Substitutions in an antibody Fv modelled against a Streptomyces zinc finger protein

The surface covered by the binder combines a charged loop, a neighbouring patch of histidines and prolines, and short stretches of helix. It belongs to a DNA-binding phage zinc finger domain-containing protein from Streptomyces, and the sequence used may represent a single domain. All structures and binding effects described here come from computation, not from laboratory measurement.

Target: MSKPRSAPMPAALRAGRPAPHPARTVRCPHCTAAIGVACTTISGRHRKLHPCPARETLWVLTTACCTTCQVEPGIACHDNGRRREDVHPARYTEAQEMAA

Starting Fv: VH: EVKLHQSGAELVNPGASVKISCKAPGYSLTDSFMEWVKQRPGHGLEWIGEIDPRQGSINYNEKFKDKATFTADTSSNTAYMQLSSLTSDDSAVYYCAKGRFDYWGQGTTVTVSS VL: DIELTQSPSSMYASLGERVTITCKASQDVSKQLNWFQQKPGKSPKTLIYHTDYLEDGVPSRFSGSGSGQDYSLIISSLEFEDMGIYYCLQRESSSYTFGGGTKLELK

Numbering is sequential along each chain, and binder residues carry the prefix VH or VL. The target's charged loop includes D79, R82, R83, R84, E85 and D86, with P89 just beyond it, while H30, H50, P53 and A54 form the neighbouring patch. Each round is compared with the incumbent, the best design up to that point.

Round 1 tests VH R100→Y/VL Y49→I. VH R100, in CDR-H3, forms salt bridges with target E85 and D86, hydrogen-bonds to T57 and the E85 backbone, and lies against P53 and A54. Framework residue VL Y49 hydrogen-bonds to target H50 and touches P53. For this variant, the predicted strength of binding shrinks sharply, and no reliable binding mode emerges. Tyrosine cannot supply the positive charge and isoleucine has no hydrogen-bonding side chain, so either loss could be responsible.

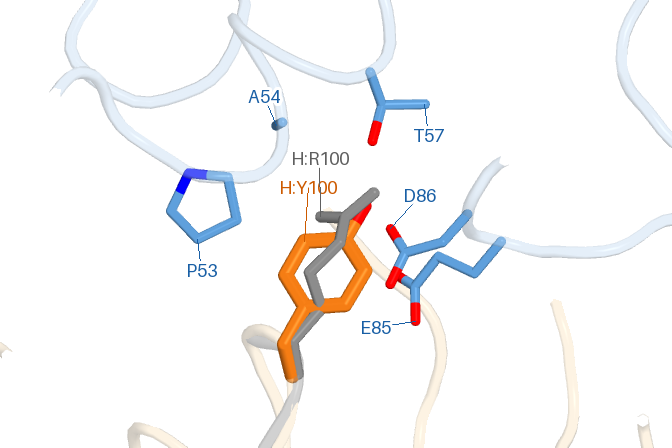
VH R100→Y overlaid on the incumbent's pose near target P53, A54, T57, E85 and D86, with the old side chain gray, the new one orange and the target blue. Throughout, dashed lines are the polar contacts of just the one model drawn; the text goes by what most predictions agree on, which may be fewer bonds.

Round 2 introduces VH N59→T/VL Q32→V. VH N59, in CDR-H2, rests against and hydrogen-bonds to target R82, whereas VL Q32, in CDR-L1, only grazes P89. Carrying this pair, the binder is expected to attach much less firmly, and its placement is uncertain. The shorter, branched threonine may fail to reach R82, although an effect of the valine cannot be excluded.

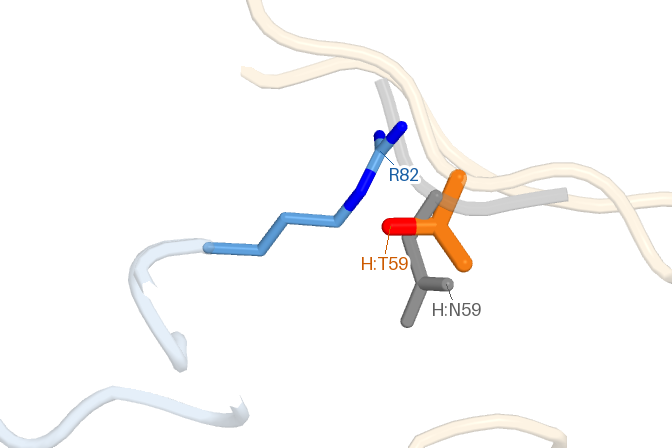
VH N59→T beside target R82.

Round 3 combines VH Q55→A/VL E92→Y. VH Q55, in CDR-H2, brushes target R83, and VL E92, in CDR-L3, hydrogen-bonds through its backbone to R84. The prediction is a better binder, which becomes the incumbent. VH A55 makes no persistent contact, while VL Y92 lies against target P89. Aromatic rings pack well on proline, making the tyrosine a plausible, though not isolated, source of the gain.

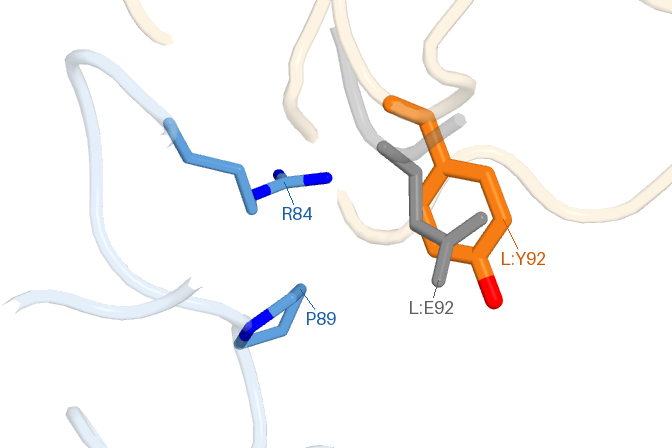
VL E92→Y with target R84 and P89.

Round 4 examines VH F33→N/VH Y103→S. VH F33, in CDR-H1, lies along target R83, R84 and E85, with a backbone hydrogen bond to E85. VH Y103, in CDR-H3, both contacts and hydrogen-bonds to target H30. Relative to the incumbent, the modelled pair seems to disfavor complex formation strongly. VH N33 keeps the E85 contacts and bonds to the R83 backbone but covers less of the loop, and VH S103 loses H30. New polar contacts apparently do not make up for two missing rings.

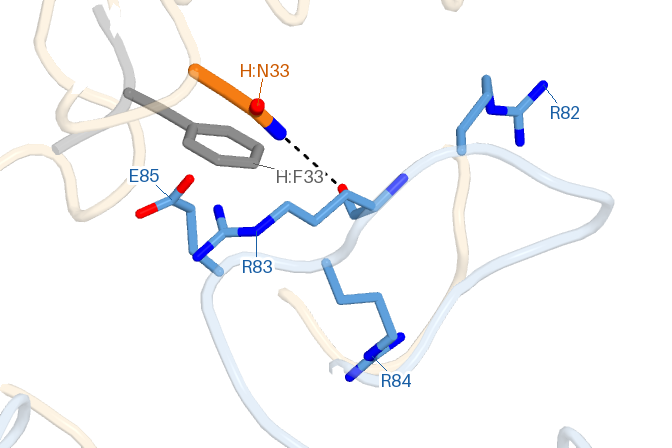
VH F33→N beside target R82, R83, R84 and E85.

Round 5 pairs VH R100→Y/VL D56→N. VH R100 bridges target E85 and D86, and VL D56, in CDR-L2, touches T41 and forms a salt bridge with K48. The variant's affinity is estimated to be far lower than the incumbent's, with no dependable pose. Both substitutions remove a paired charge. A second large drop with VH Y100, now with a different partner, points toward the arginine.

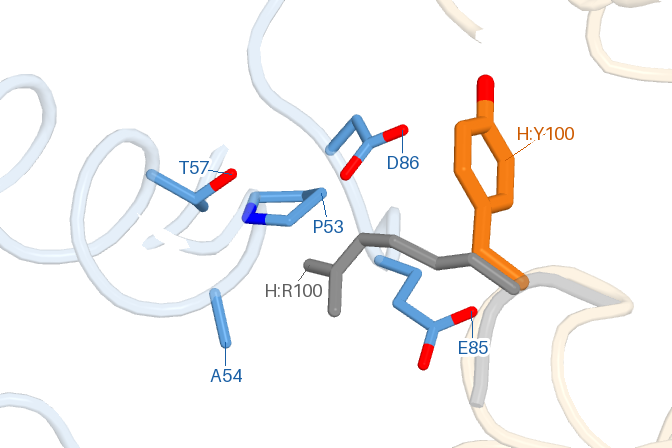
VH R100→Y overlaid on the incumbent's pose near target P53, A54, T57, E85 and D86.

Round 6 tests VH R54→K/VL S30→G. VH R54, in CDR-H2, sits near the like charge of target R83, and VL S30, in CDR-L1, rests on P89. Incorporating both is predicted to leave affinity essentially unaltered, so the incumbent stays. VH K54 has no lasting contact and VL G30 only skims P89, while VL Q32 gains hydrogen bonds to target R84 and the V87 backbone. These small losses and gains may cancel.

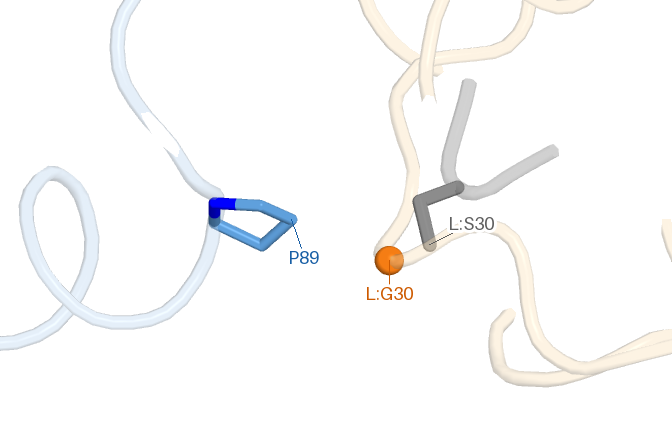
VL S30→G next to target P89.

Round 7 introduces VH R100→F/VH Y103→G, replacing the CDR-H3 residues that engage target E85 and D86 and target H30, respectively. The computed strength of binding falls steeply, and the complex cannot be modelled with confidence. Phenylalanine offers bulk without charge and glycine has no side chain, so the loop probably loses both footholds.

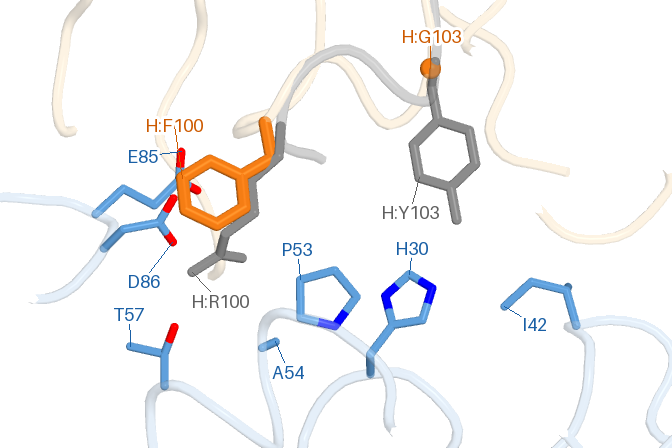
VH R100→F/VH Y103→G overlaid on the incumbent's pose near target H30, P53, E85 and D86.

Round 8 combines VH F33→W/VH D102→E. VH F33 spans target R83 to E85, while VH D102, in CDR-H3, makes no regular target contact. With these substitutions, the binder is predicted to attach more firmly, and both are carried forward. VH W33 retains the contacts of phenylalanine, and VH E102 just reaches target H30. Hydrogen bonds appear from VH N59 to the target R83 backbone, from the VH Y60 backbone to R82, and from VL S94 to D79, although VH R100 loses its bond to the E85 backbone. The larger ring may seat the target loop better, but its contribution is not separated from the glutamate's.

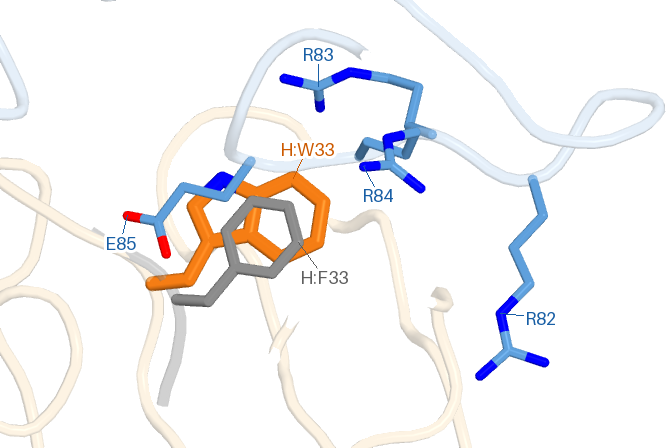
VH F33→W against target R82, R83, R84 and E85.

Round 9 examines VH D31→N/VH A55→D. VH D31, in CDR-H1, has no consistent contact, and VH A55 lightly touches target R83. The prediction is no appreciable change in binding, and neither substitution is kept. VH N31 grazes target P29, and VH D55 forms a salt bridge with R83. The bridge may add little because VH D52 already pairs with that arginine, or the asparagine may offset it.

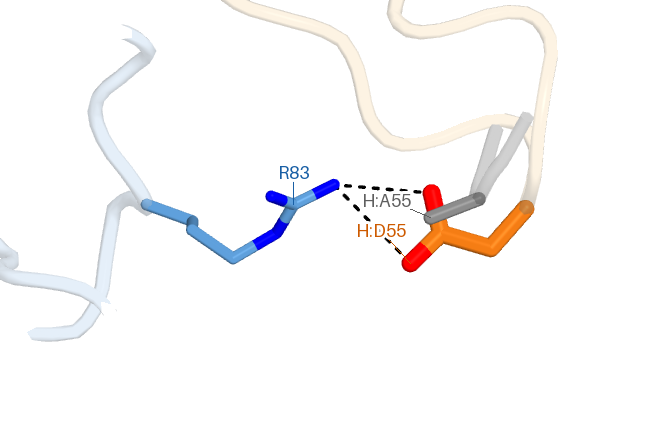
VH A55→D beside target R83.

Round 10 pairs VL D52→S/VL S93→Y. VL D52, in CDR-L2, lacks a stable target contact, and VL S93, in CDR-L3, only brushes target R84. In the model, the pair seems to disfavor complex formation heavily relative to the incumbent, leaving the pose unresolved. These sparse contacts do not explain the drop, although a bulky tyrosine might distort CDR-L3.

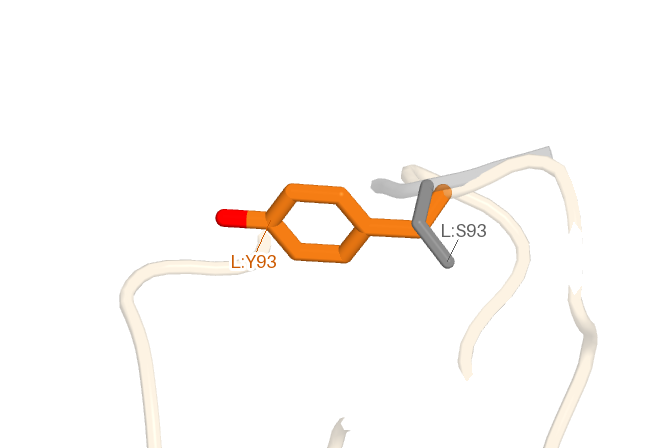
VL S93→Y, with no target residue close enough to be drawn.

Round 11 tests VH A55→D/VH S57→N, both in CDR-H2. VH A55 is in marginal contact with target R83, and VH S57 hydrogen-bonds to it. This variant's affinity is estimated to be higher than that of the incumbent, which it replaces. VH D55 again forms a salt bridge with R83, and VH N57 packs against the same arginine in place of the hydrogen bond. Since the aspartate brings no net gain in round 9, the benefit may come from the asparagine or from the two acting together.

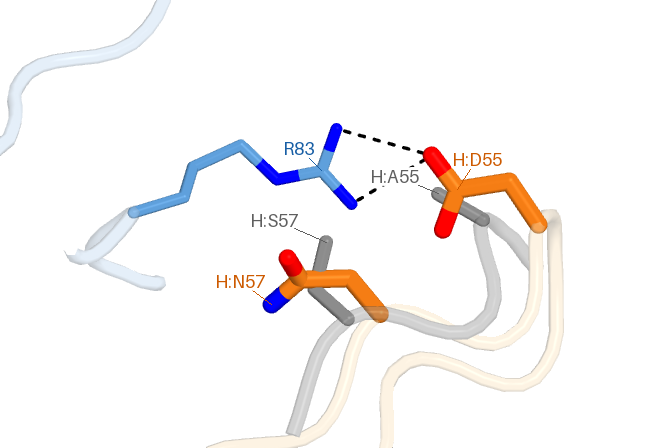
VH A55→D/VH S57→N around target R83.

Round 12 introduces VH W33→F/VH D52→K. VH W33 covers target R83 to E85, and VH D52, in CDR-H2, forms a salt bridge with R83. Incorporating the pair is expected to reduce affinity greatly, and no trustworthy pose is obtained. Earlier incumbents accommodate VH F33, so the likelier cause is the lysine, which puts a positive charge where an acid met R83.

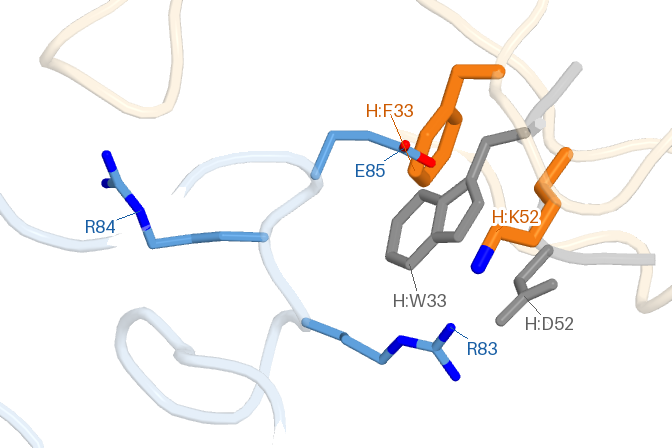
VH W33→F/VH D52→K near target R83, R84 and E85.

Round 13 combines VH Y103→L/VL Y92→G. VH Y103 engages target H30, while VL Y92 lies on P89 and bonds through its backbone to R84. The modelled strength of binding shrinks substantially. VH L103 does not hold H30, and VL G92 keeps only a faint contact with R84. The loss of aromatic packing at both sites is a likely reason, and leucine's hydrophobic bulk does not appear to reproduce the tyrosine–histidine contact.

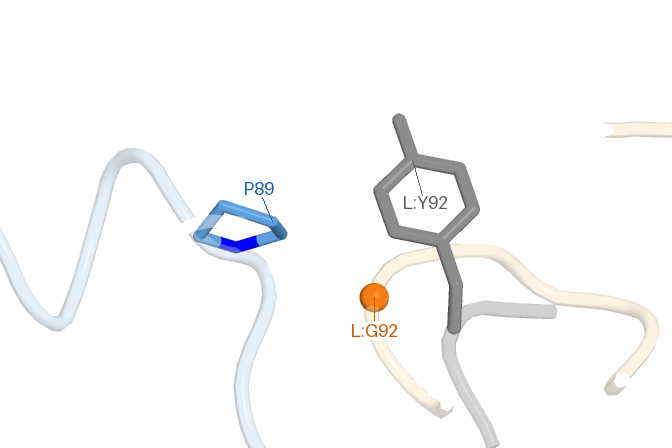
VL Y92→G next to target P89.

Round 14 examines VH R100→H/VL S93→N. VH R100 pairs with target E85 and D86 and packs against P53 and A54, whereas VL S93 skims D79 and R84. So substituted, the binder is predicted to attach far less firmly. VL N93 keeps the same light contacts. VH H100 touches target P53 and E85 and hydrogen-bonds to D86, but both salt bridges disappear, and a new one between VH E102 and target K48 does not compensate. Histidine is probably too short and too weakly charged for this site.

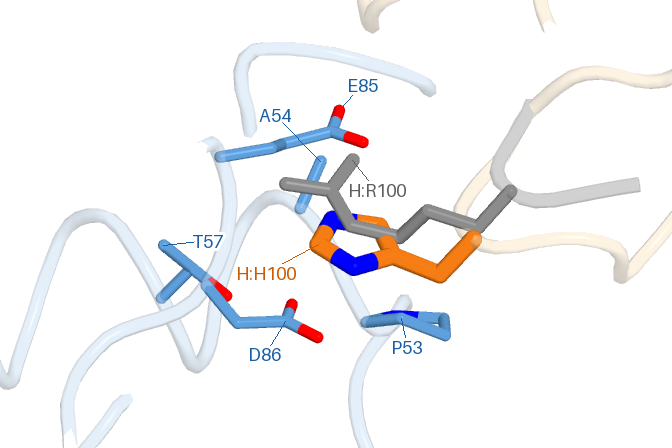
VH R100→H among target P53, A54, T57, E85 and D86.

Round 15 pairs VL Y53→E/VL S94→I. VL Y53, in CDR-L2, rests on target H50, and VL S94, in CDR-L3, hydrogen-bonds to D79 and R82. The prediction is a much worse binder, with no well-defined placement. Glutamate removes a ring from the histidine, and isoleucine puts a branched hydrocarbon in a polar site, so either may contribute.

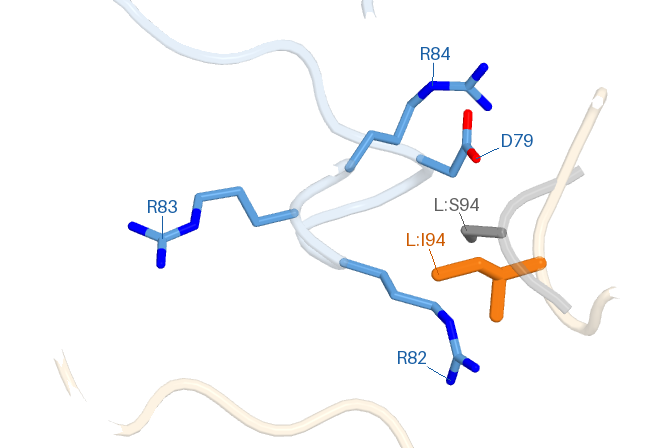
VL S94→I overlaid on the incumbent's pose near target D79, R82, R83 and R84.

The best design overall is the round 11 variant, which differs from the start by VH F33→W/VH Q55→D/VH S57→N/VH D102→E/VL E92→Y. Its interface is modelled with confidence, and it is predicted to bind far better than the starting Fv.

Final Fv: VH: EVKLHQSGAELVNPGASVKISCKAPGYSLTDSWMEWVKQRPGHGLEWIGEIDPRDGNINYNEKFKDKATFTADTSSNTAYMQLSSLTSDDSAVYYCAKGRFEYWGQGTTVTVSS VL: DIELTQSPSSMYASLGERVTITCKASQDVSKQLNWFQQKPGKSPKTLIYHTDYLEDGVPSRFSGSGSGQDYSLIISSLEFEDMGIYYCLQRYSSSYTFGGGTKLELK

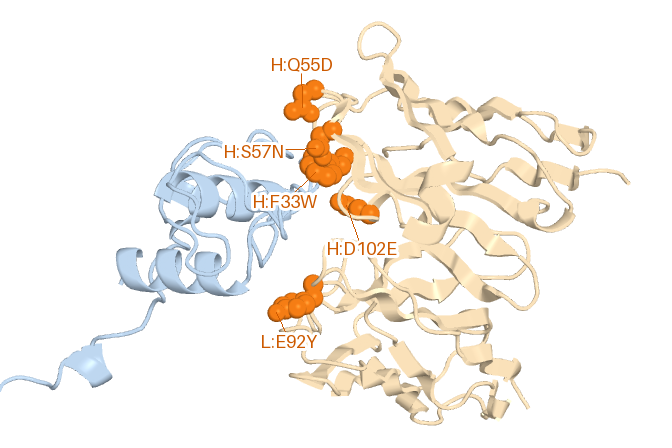
The whole final complex, with the target pale blue, the binder pale orange and the side chains that differ from the start as orange spheres.

The predictions favor a binder that matches the charges of the target loop. Target E85 and D86 are best met by arginine at VH 100, alongside the unvaried VL R91. Target R83 suits acids at VH 52 and VH 55, with asparagine at VH 57, while R82 and D79 are served by the small hydrogen-bonding residues VH N59 and VL S94. Aromatic rings complete the favored interface: tryptophan at VH 33 over target R83 to E85, and tyrosines at VH 103 on H30, VL 92 on P89, VL 49 on P53 and VL 53 on H50.

The models argue against aromatic residues or histidine at VH 100, a positive charge at VH 52, non-aromatic replacements for these rings, and bulky residues at VL 93 or VL 94. Because every substitution is tested in a pair, these preferences are inferences, best supported at VH 100 and VH 103, where several different replacements all accompany large predicted losses.